Biochemist: The target is an aldolase from Rhodobacterales.

Target sequence: MTTFDEREAAFESKFAHDEKMQFIARMRRNRFMAVWASALKGETVEEAREYGKELVRTDLQNVSEDDVVEAVKGYLGDLADEAKIREKMVELLVEAKEQVMAEAEV

Starting minibinder sequence: MTEEERRELARLADLFVRQAVRARGLEGMPARELRRLISNAAFVLQSFYREQKAMLPGVTPEDPEFIEDAREKVAHYVAFVHR

In silico complex, binder last:
């Protein structure tokens, strides 16, 4: 069994051509970002949910992911710098894609 | 998700895709493309409904807050596809 690259490449190719899957993963990444940011601020689950809605709306209203990064920067202040936020953006998008792909294989 | 819920989400997707298409001046798209867009929007709403149901088990597709969230999501999905 080829361990990694052919299966991963097939998933990424399917994902790249499936607009609804790309959209779902991007919105889920934003929810994950909000949960992470709220946890750093010591917020409740409900506060995290509300921030997640706000972050999704920020992403919906703008042209690039840089606007999401700037919103999270403003929200966190000194709790995280831009480099950490961008690292989380990448990490949580991967996690979101994995969840969305797993849901689609049912 | 019950069949009734799935039908209501499909109804919302149809309604809100047509609204978004009109708002963006895309009425000239081929009928096959419109059907695909509506079908994909229904899939998007099913995914988000499942997430919301897991956190709020009493939510239904008829709840006004859910309906407004659905409208927003479909409008953004259409913008995402046609950006």
């Amino acid at each position: 069994m080829t361990t990694f690259d052919e299966r991963e490449a097939a998933f990424e190719s399917k994902f790249a051509h499936d607009e609804k899957m790309q959209f779902i993963a991007r919105m889920r990444r934003n929810r994950f970002m909000a949960v992470w940011a709220s946890a750093l601020k010591g917020e409740t689950v409900e506060e995290a949910r509300e921030y997640g809605k706000e972050l999704v709306r920020t992403d919906l209203q703008n042209v690039s992911e840089d606007d999401v990064v700037e919103a999270v920067k403003g929200y966190l202040g000194d709790l995280a710098d831009e480099a950490k936020i961008r690292e989380k953006m990448v990490e949580l998008l991967v996690e979101a894609k994995e969840q969305v792909m797993a849901e689609a294989e049912v | 998700m019950t069949e009734e819920e799935r039908r209501e989400l499909a109804r919302l997707a149809d309604l809100f895709v047509r609204q978004a298409v009109r708002a963006r001046g895309l009425e000239g798209m081929p009928a096959r493309e419109l059907r695909r867009l509506i079908s994909n929007a229904a899939f998007v709403l099913q995914s988000f409904y499942r997430e919301q149901k897991a956190m709020l088990p009493g939510v239904t597709p008829e709840d006004p807050e859910f309906i407004e969230d659905a409208r927003e999501k479909v409008a953004h999905y259409v913008a995402f596809v046609h950006r």

Structural biologist: All structures and binding outcomes here are computed predictions rather than measurements.

Biochemist: What does F48L+F80V do to the starting binder?

Structural biologist: It is predicted to weaken binding. Binder position 48 has no lasting contact either way. At 80, phenylalanine lies against target Q22 and F23, while the smaller valine reaches only F23, which may explain the cost.

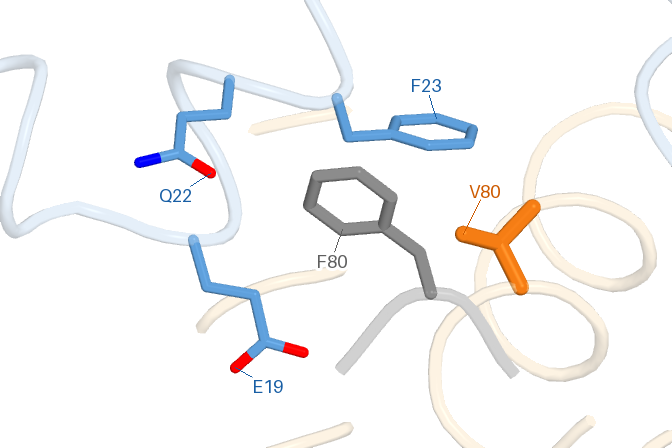
F80V beside target E19, Q22 and F23, with the old side chain gray, the new one orange and target residues blue. The close-ups each come from a single predicted structure, whose polar contacts are dashed; the text counts only contacts that most of the models share.

Biochemist: And F43I+F80V?

Structural biologist: This candidate is a far poorer predicted binder and cannot be placed reliably. Binder F43 originally rests against target K20, M21 and I24. Isoleucine may cover that patch less well than a broad ring, but its effect is not isolated.

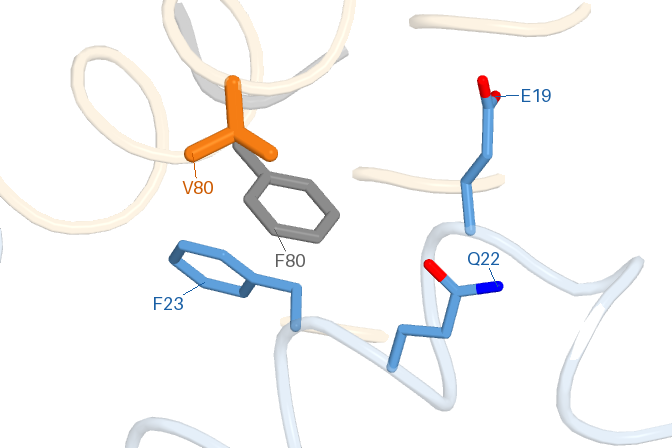
F80V overlaid on the earlier pose, near target E19, Q22 and F23.

Biochemist: What about Y77I alone?

Structural biologist: It is predicted to be severely damaging. Binder Y77 sits against target K20 and F23, whereas the variant has no dependable placement. A shorter, branched side chain probably cannot fill the ring's space.

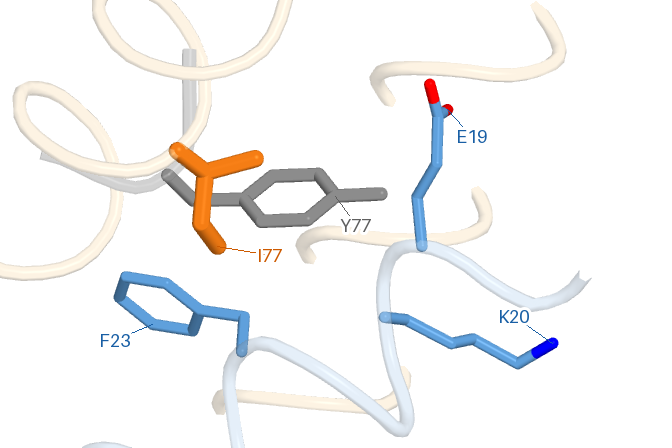
Y77I overlaid on the earlier pose, near target E19, K20 and F23.

Biochemist: How does F48E fare?

Structural biologist: It is predicted to be tolerated, with little change, so the start remains the running best. Binder F48 has no regular partner, while glutamate forms a salt bridge with target R31. The cost of shedding water from the charges may offset their attraction.

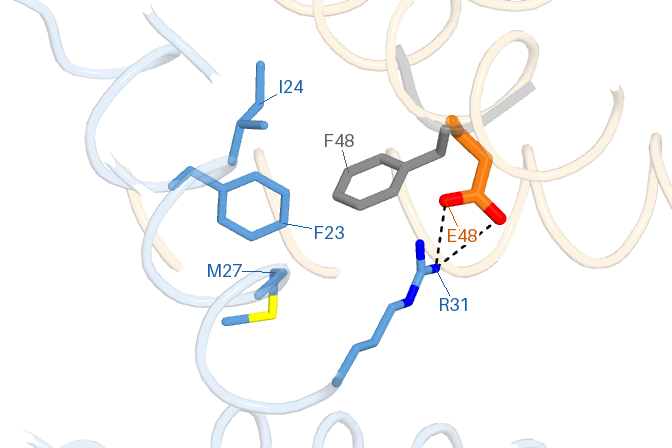
F48E with target F23, I24, M27 and R31.

Biochemist: What happens with N40D+V81H?

Structural biologist: The pair is predicted to strengthen binding and becomes the running best. On the binder's second helix, D40 keeps asparagine's contact with target K20 and adds a salt bridge. On the third, H81 retains valine's contact with target E19 and adds a hydrogen bond, while binder Y77 also reaches E19. Either substitution could account for the gain.

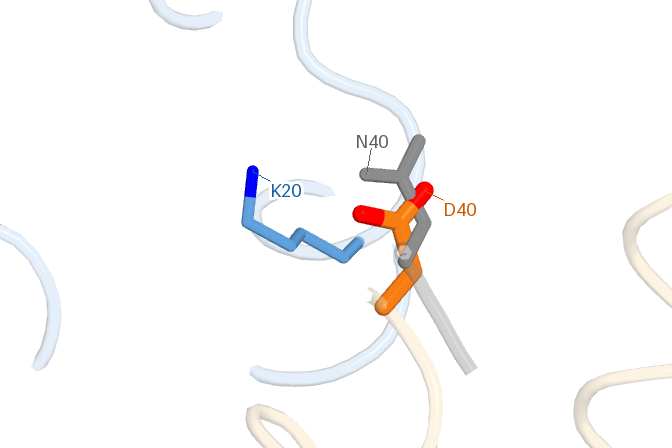
N40D beside target K20.

Biochemist: From there, what about F43P+L56I+E65P+R83E?

Structural biologist: That is predicted to weaken binding greatly, leaving no trustworthy arrangement. Beforehand, binder F43 covers its patch, loop residue L56 touches target R49, and binder E65 pairs with target R49 and K53. Binder R83 has no stable partner. Both prolines fall in helices and could disrupt their backbone hydrogen bonds.

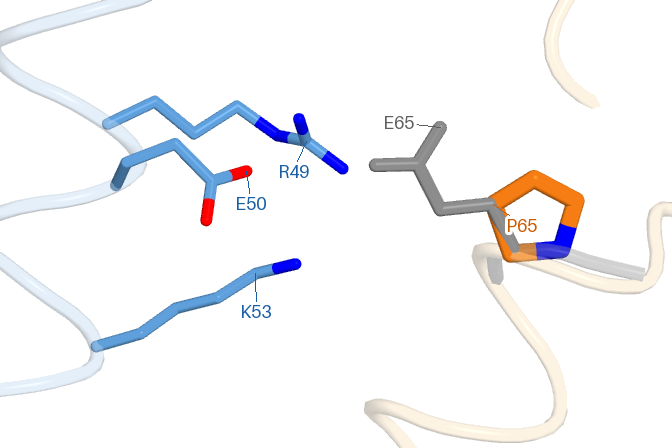
E65P overlaid on the earlier pose, near target R49, E50 and K53.

Biochemist: And E51I+E65H+D69E+K73L?

Structural biologist: It is a poorer predicted binder. Binder I51 still touches target R28 but loses glutamate's salt bridges to R28 and R31, and binder H65 loses those to target R49 and K53. Binder positions 69 and 73 keep their respective target partners, K53 and F23. Removing acids opposite this basic surface is a likely cause.

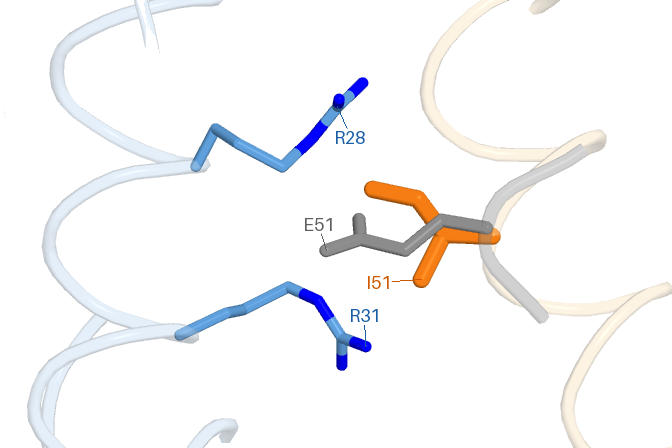
E51I beside target R28 and R31.

Biochemist: What does S47Q+D69E+H76L+Y77I do?

Structural biologist: It is predicted to be highly damaging, and its contacts cannot be read reliably. In the running best, S47 hydrogen-bonds to target R28, binder D69 pairs with target K53, and binder H76 and Y77 both meet target F23. Y77I was very costly alone, so the others need not all be harmful.

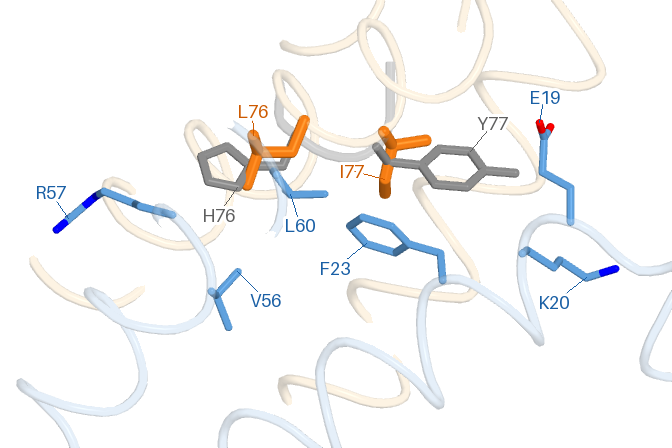
H76L+Y77I overlaid on the earlier pose, near target K20, F23, V56, R57 and L60.

Biochemist: And H76N by itself?

Structural biologist: It is predicted to weaken binding sharply, with no credible placement. Binder H76 nestles among target F23, V56, R57 and L60. Asparagine remains polar but lacks the ring, suggesting that size and shape matter in this largely hydrophobic patch.

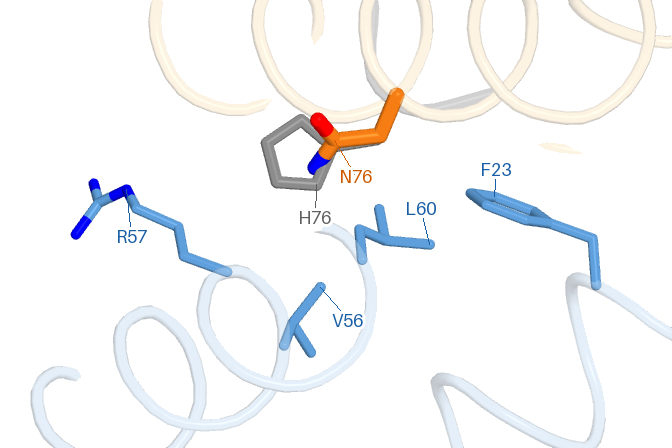
H76N overlaid on the earlier pose, near target F23, V56, R57 and L60.

Biochemist: What about F80H?

Structural biologist: This is a far better predicted binder and the new running best. Binder F80 touches target E19 and F23 at this stage, yet H80 has no persistent contact. Elsewhere, binder R36 gains a salt bridge to target E19, binder V44 meets target K20, and binder H76 hydrogen-bonds to the backbone of target L60. Binder H81 loses its hydrogen bond to target E19. The interface may settle differently, but the contacts at 80 do not explain the gain.

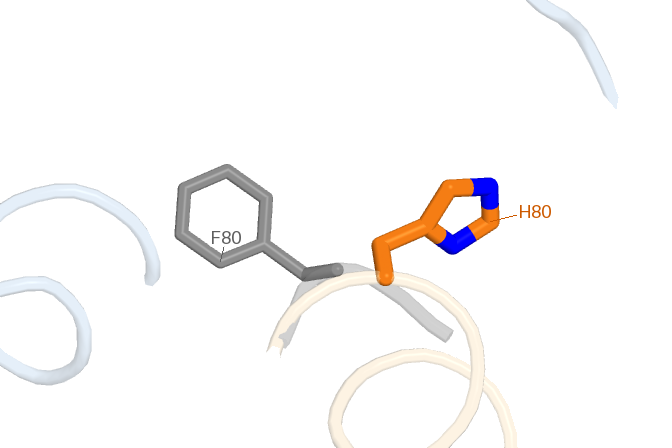
F80H with the old binder overlaid on the new pose and no target residue near enough to draw.

Biochemist: How does K73E+Y77F+H80F+V-for-H at 81, that is K73E+Y77F+H80F+H81V, compare?

Structural biologist: It is predicted to be advantageous and is carried forward. Binder E73 keeps lysine's contact with target F23 and, with the charge reversed, pairs with target R31. Binder F77 still meets target K20 and F23, but loses tyrosine's contact with E19 and hydrogen bond to the K20 backbone. The restored binder F80 lies against target Q22, F23 and L60, while binder position 81 stays on target E19.

The pose also shifts. Binder S47, F48 and Q52 gain interactions with target R28, R31 and R49, respectively, while binder R36, V44 and M55 lose theirs with target E19, K20 and R31. No single substitution can take the credit.

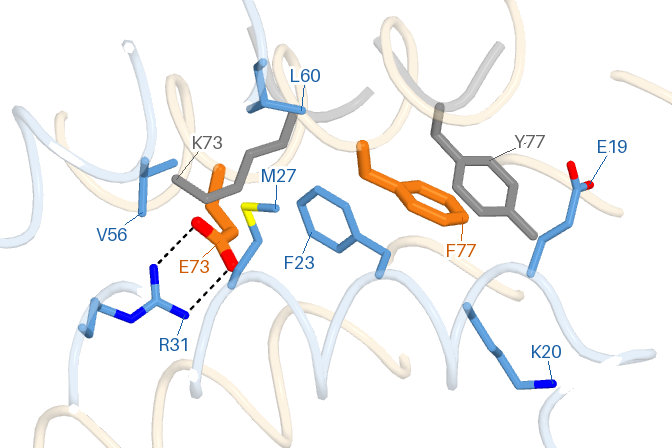
Y77F+K73E with target residues including E19, K20, F23 and R31.

Biochemist: What follows from D40V+F77L?

Structural biologist: The pair is predicted to weaken binding. Binder V40 touches target K20 but cannot make aspartate's salt bridge, and binder L77 keeps target F23 while losing K20. Both plausibly loosen the hold on that lysine.

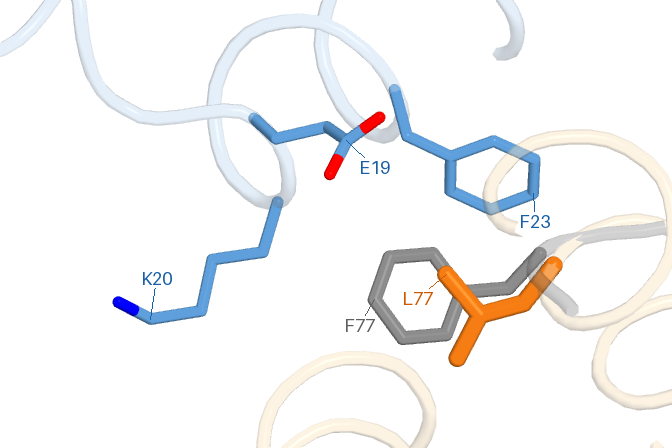
F77L near target E19, K20 and F23.

Biochemist: And E65Y+E73I?

Structural biologist: It is predicted to be damaging. Binder Y65 gives up the salt bridge to target R49. Binder I73 only grazes target F23 and R31, where glutamate offered both packing and a complementary charge. The lost charge pairs may be responsible.

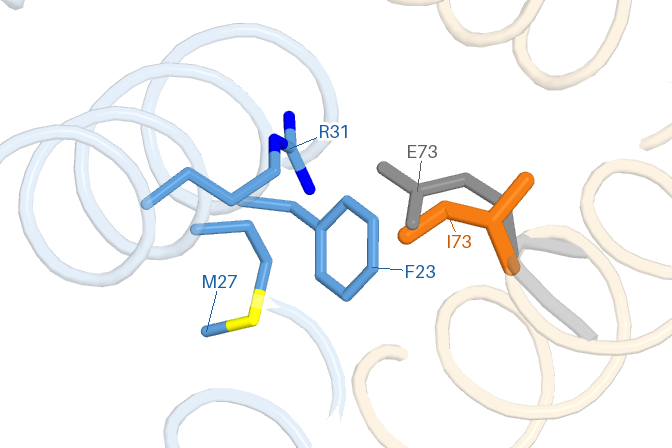
E73I near target F23, M27 and R31.

Biochemist: What about R50Y+M55I+E65F+F77Y?

Structural biologist: Predicted binding is about unchanged, and the running best stays. Binder position 50 still touches target E103, and either ring at binder 77 meets target K20 and F23. Target R49 loses its contacts with binder 56 and 65, and binder I55 only brushes it. Those interactions may be dispensable, although the substitutions could offset one another.

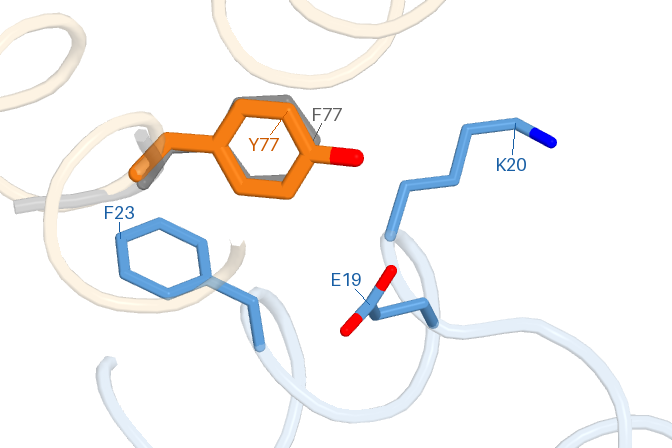
F77Y near target E19, K20 and F23.

Biochemist: How does F43L+E73W fare?

Structural biologist: It is a much poorer predicted binder. Binder L43 keeps target K20 but loses M21 and I24. Binder W73 touches target F23 and M27 but forfeits the R31 salt bridge. Binder F48 and E51 also stop packing against target R31, and binder S47 loses its backbone hydrogen bond to target R28. A smaller side chain at one site and a bulkier one at the other may unsettle the fit.

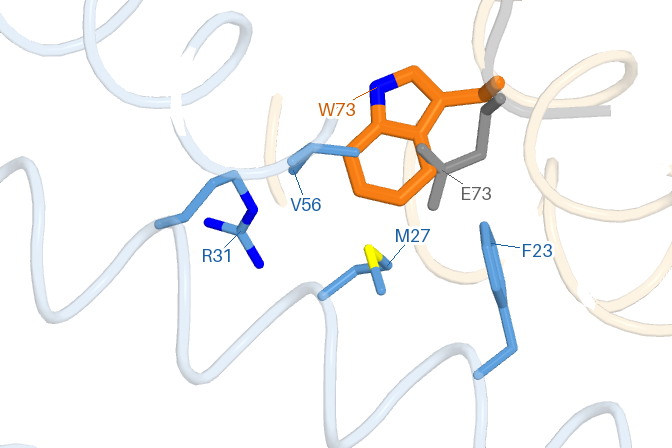
E73W with target F23, M27, R31 and V56.

Biochemist: And R36E+D40N+M55L+E73L?

Structural biologist: This candidate is predicted to weaken binding. Binder position 36 has no consistent partner either way. Binder N40 and L73 keep their packing but lose the salt bridges to target K20 and R31, a plausible cause. Binder L55 and H76 also lose touch with target R49 and V56, respectively.

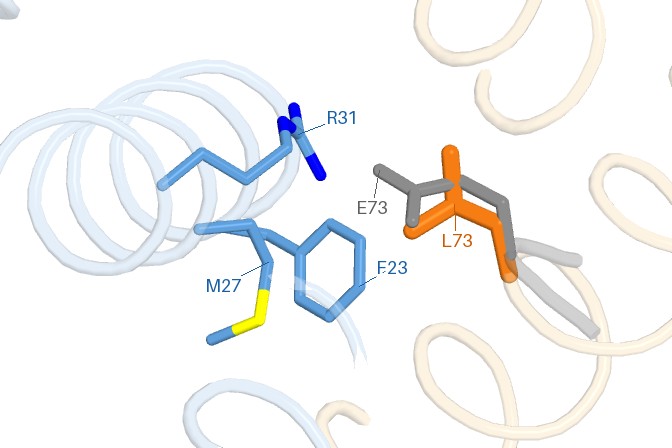
E73L near target F23, M27 and R31.

Biochemist: Which design is best overall?

Structural biologist: The one carrying N40D+K73E+Y77F, with positions 80 and 81 back at their starting residues. It is a far better predicted binder than the start, with a confidently modelled interface.

Final sequence: MTEEERRELARLADLFVRQAVRARGLEGMPARELRRLISDAAFVLQSFYREQKAMLPGVTPEDPEFIEDAREEVAHFVAFVHR

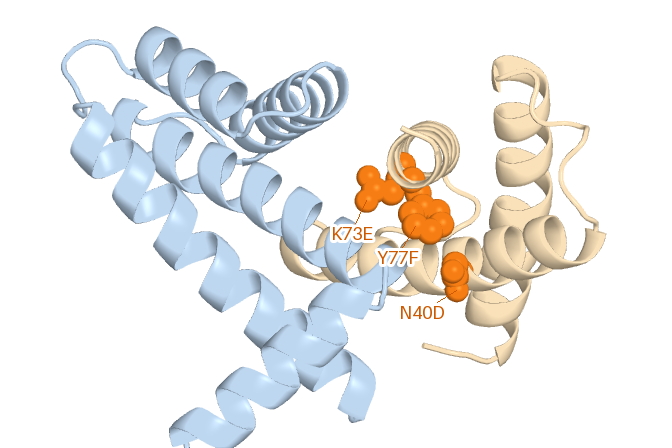
The final complex, with the target pale blue, the binder pale orange and side chains that differ from the start as orange spheres.

Biochemist: What does this target want from a binder?

Structural biologist: The predictions favor rings over the target patch around K20, F23 and I24: phenylalanine at binder 43, phenylalanine or tyrosine at 77, and histidine at 76, which also reaches target V56 and L60. Binder position 80 is less settled, since histidine and phenylalanine each appear in an improved candidate.

Around that core, they favor acids facing the target's basic residues: binder D40 opposite target K20, binder E51 opposite target R28 and R31, and binder E73 opposite target R31. That evidence comes from combined substitutions, and F48E shows that an extra salt bridge need not help. They disfavor smaller non-aromatic residues at binder 43, 76 and 77, removal of those three acids, and probably prolines within the helices.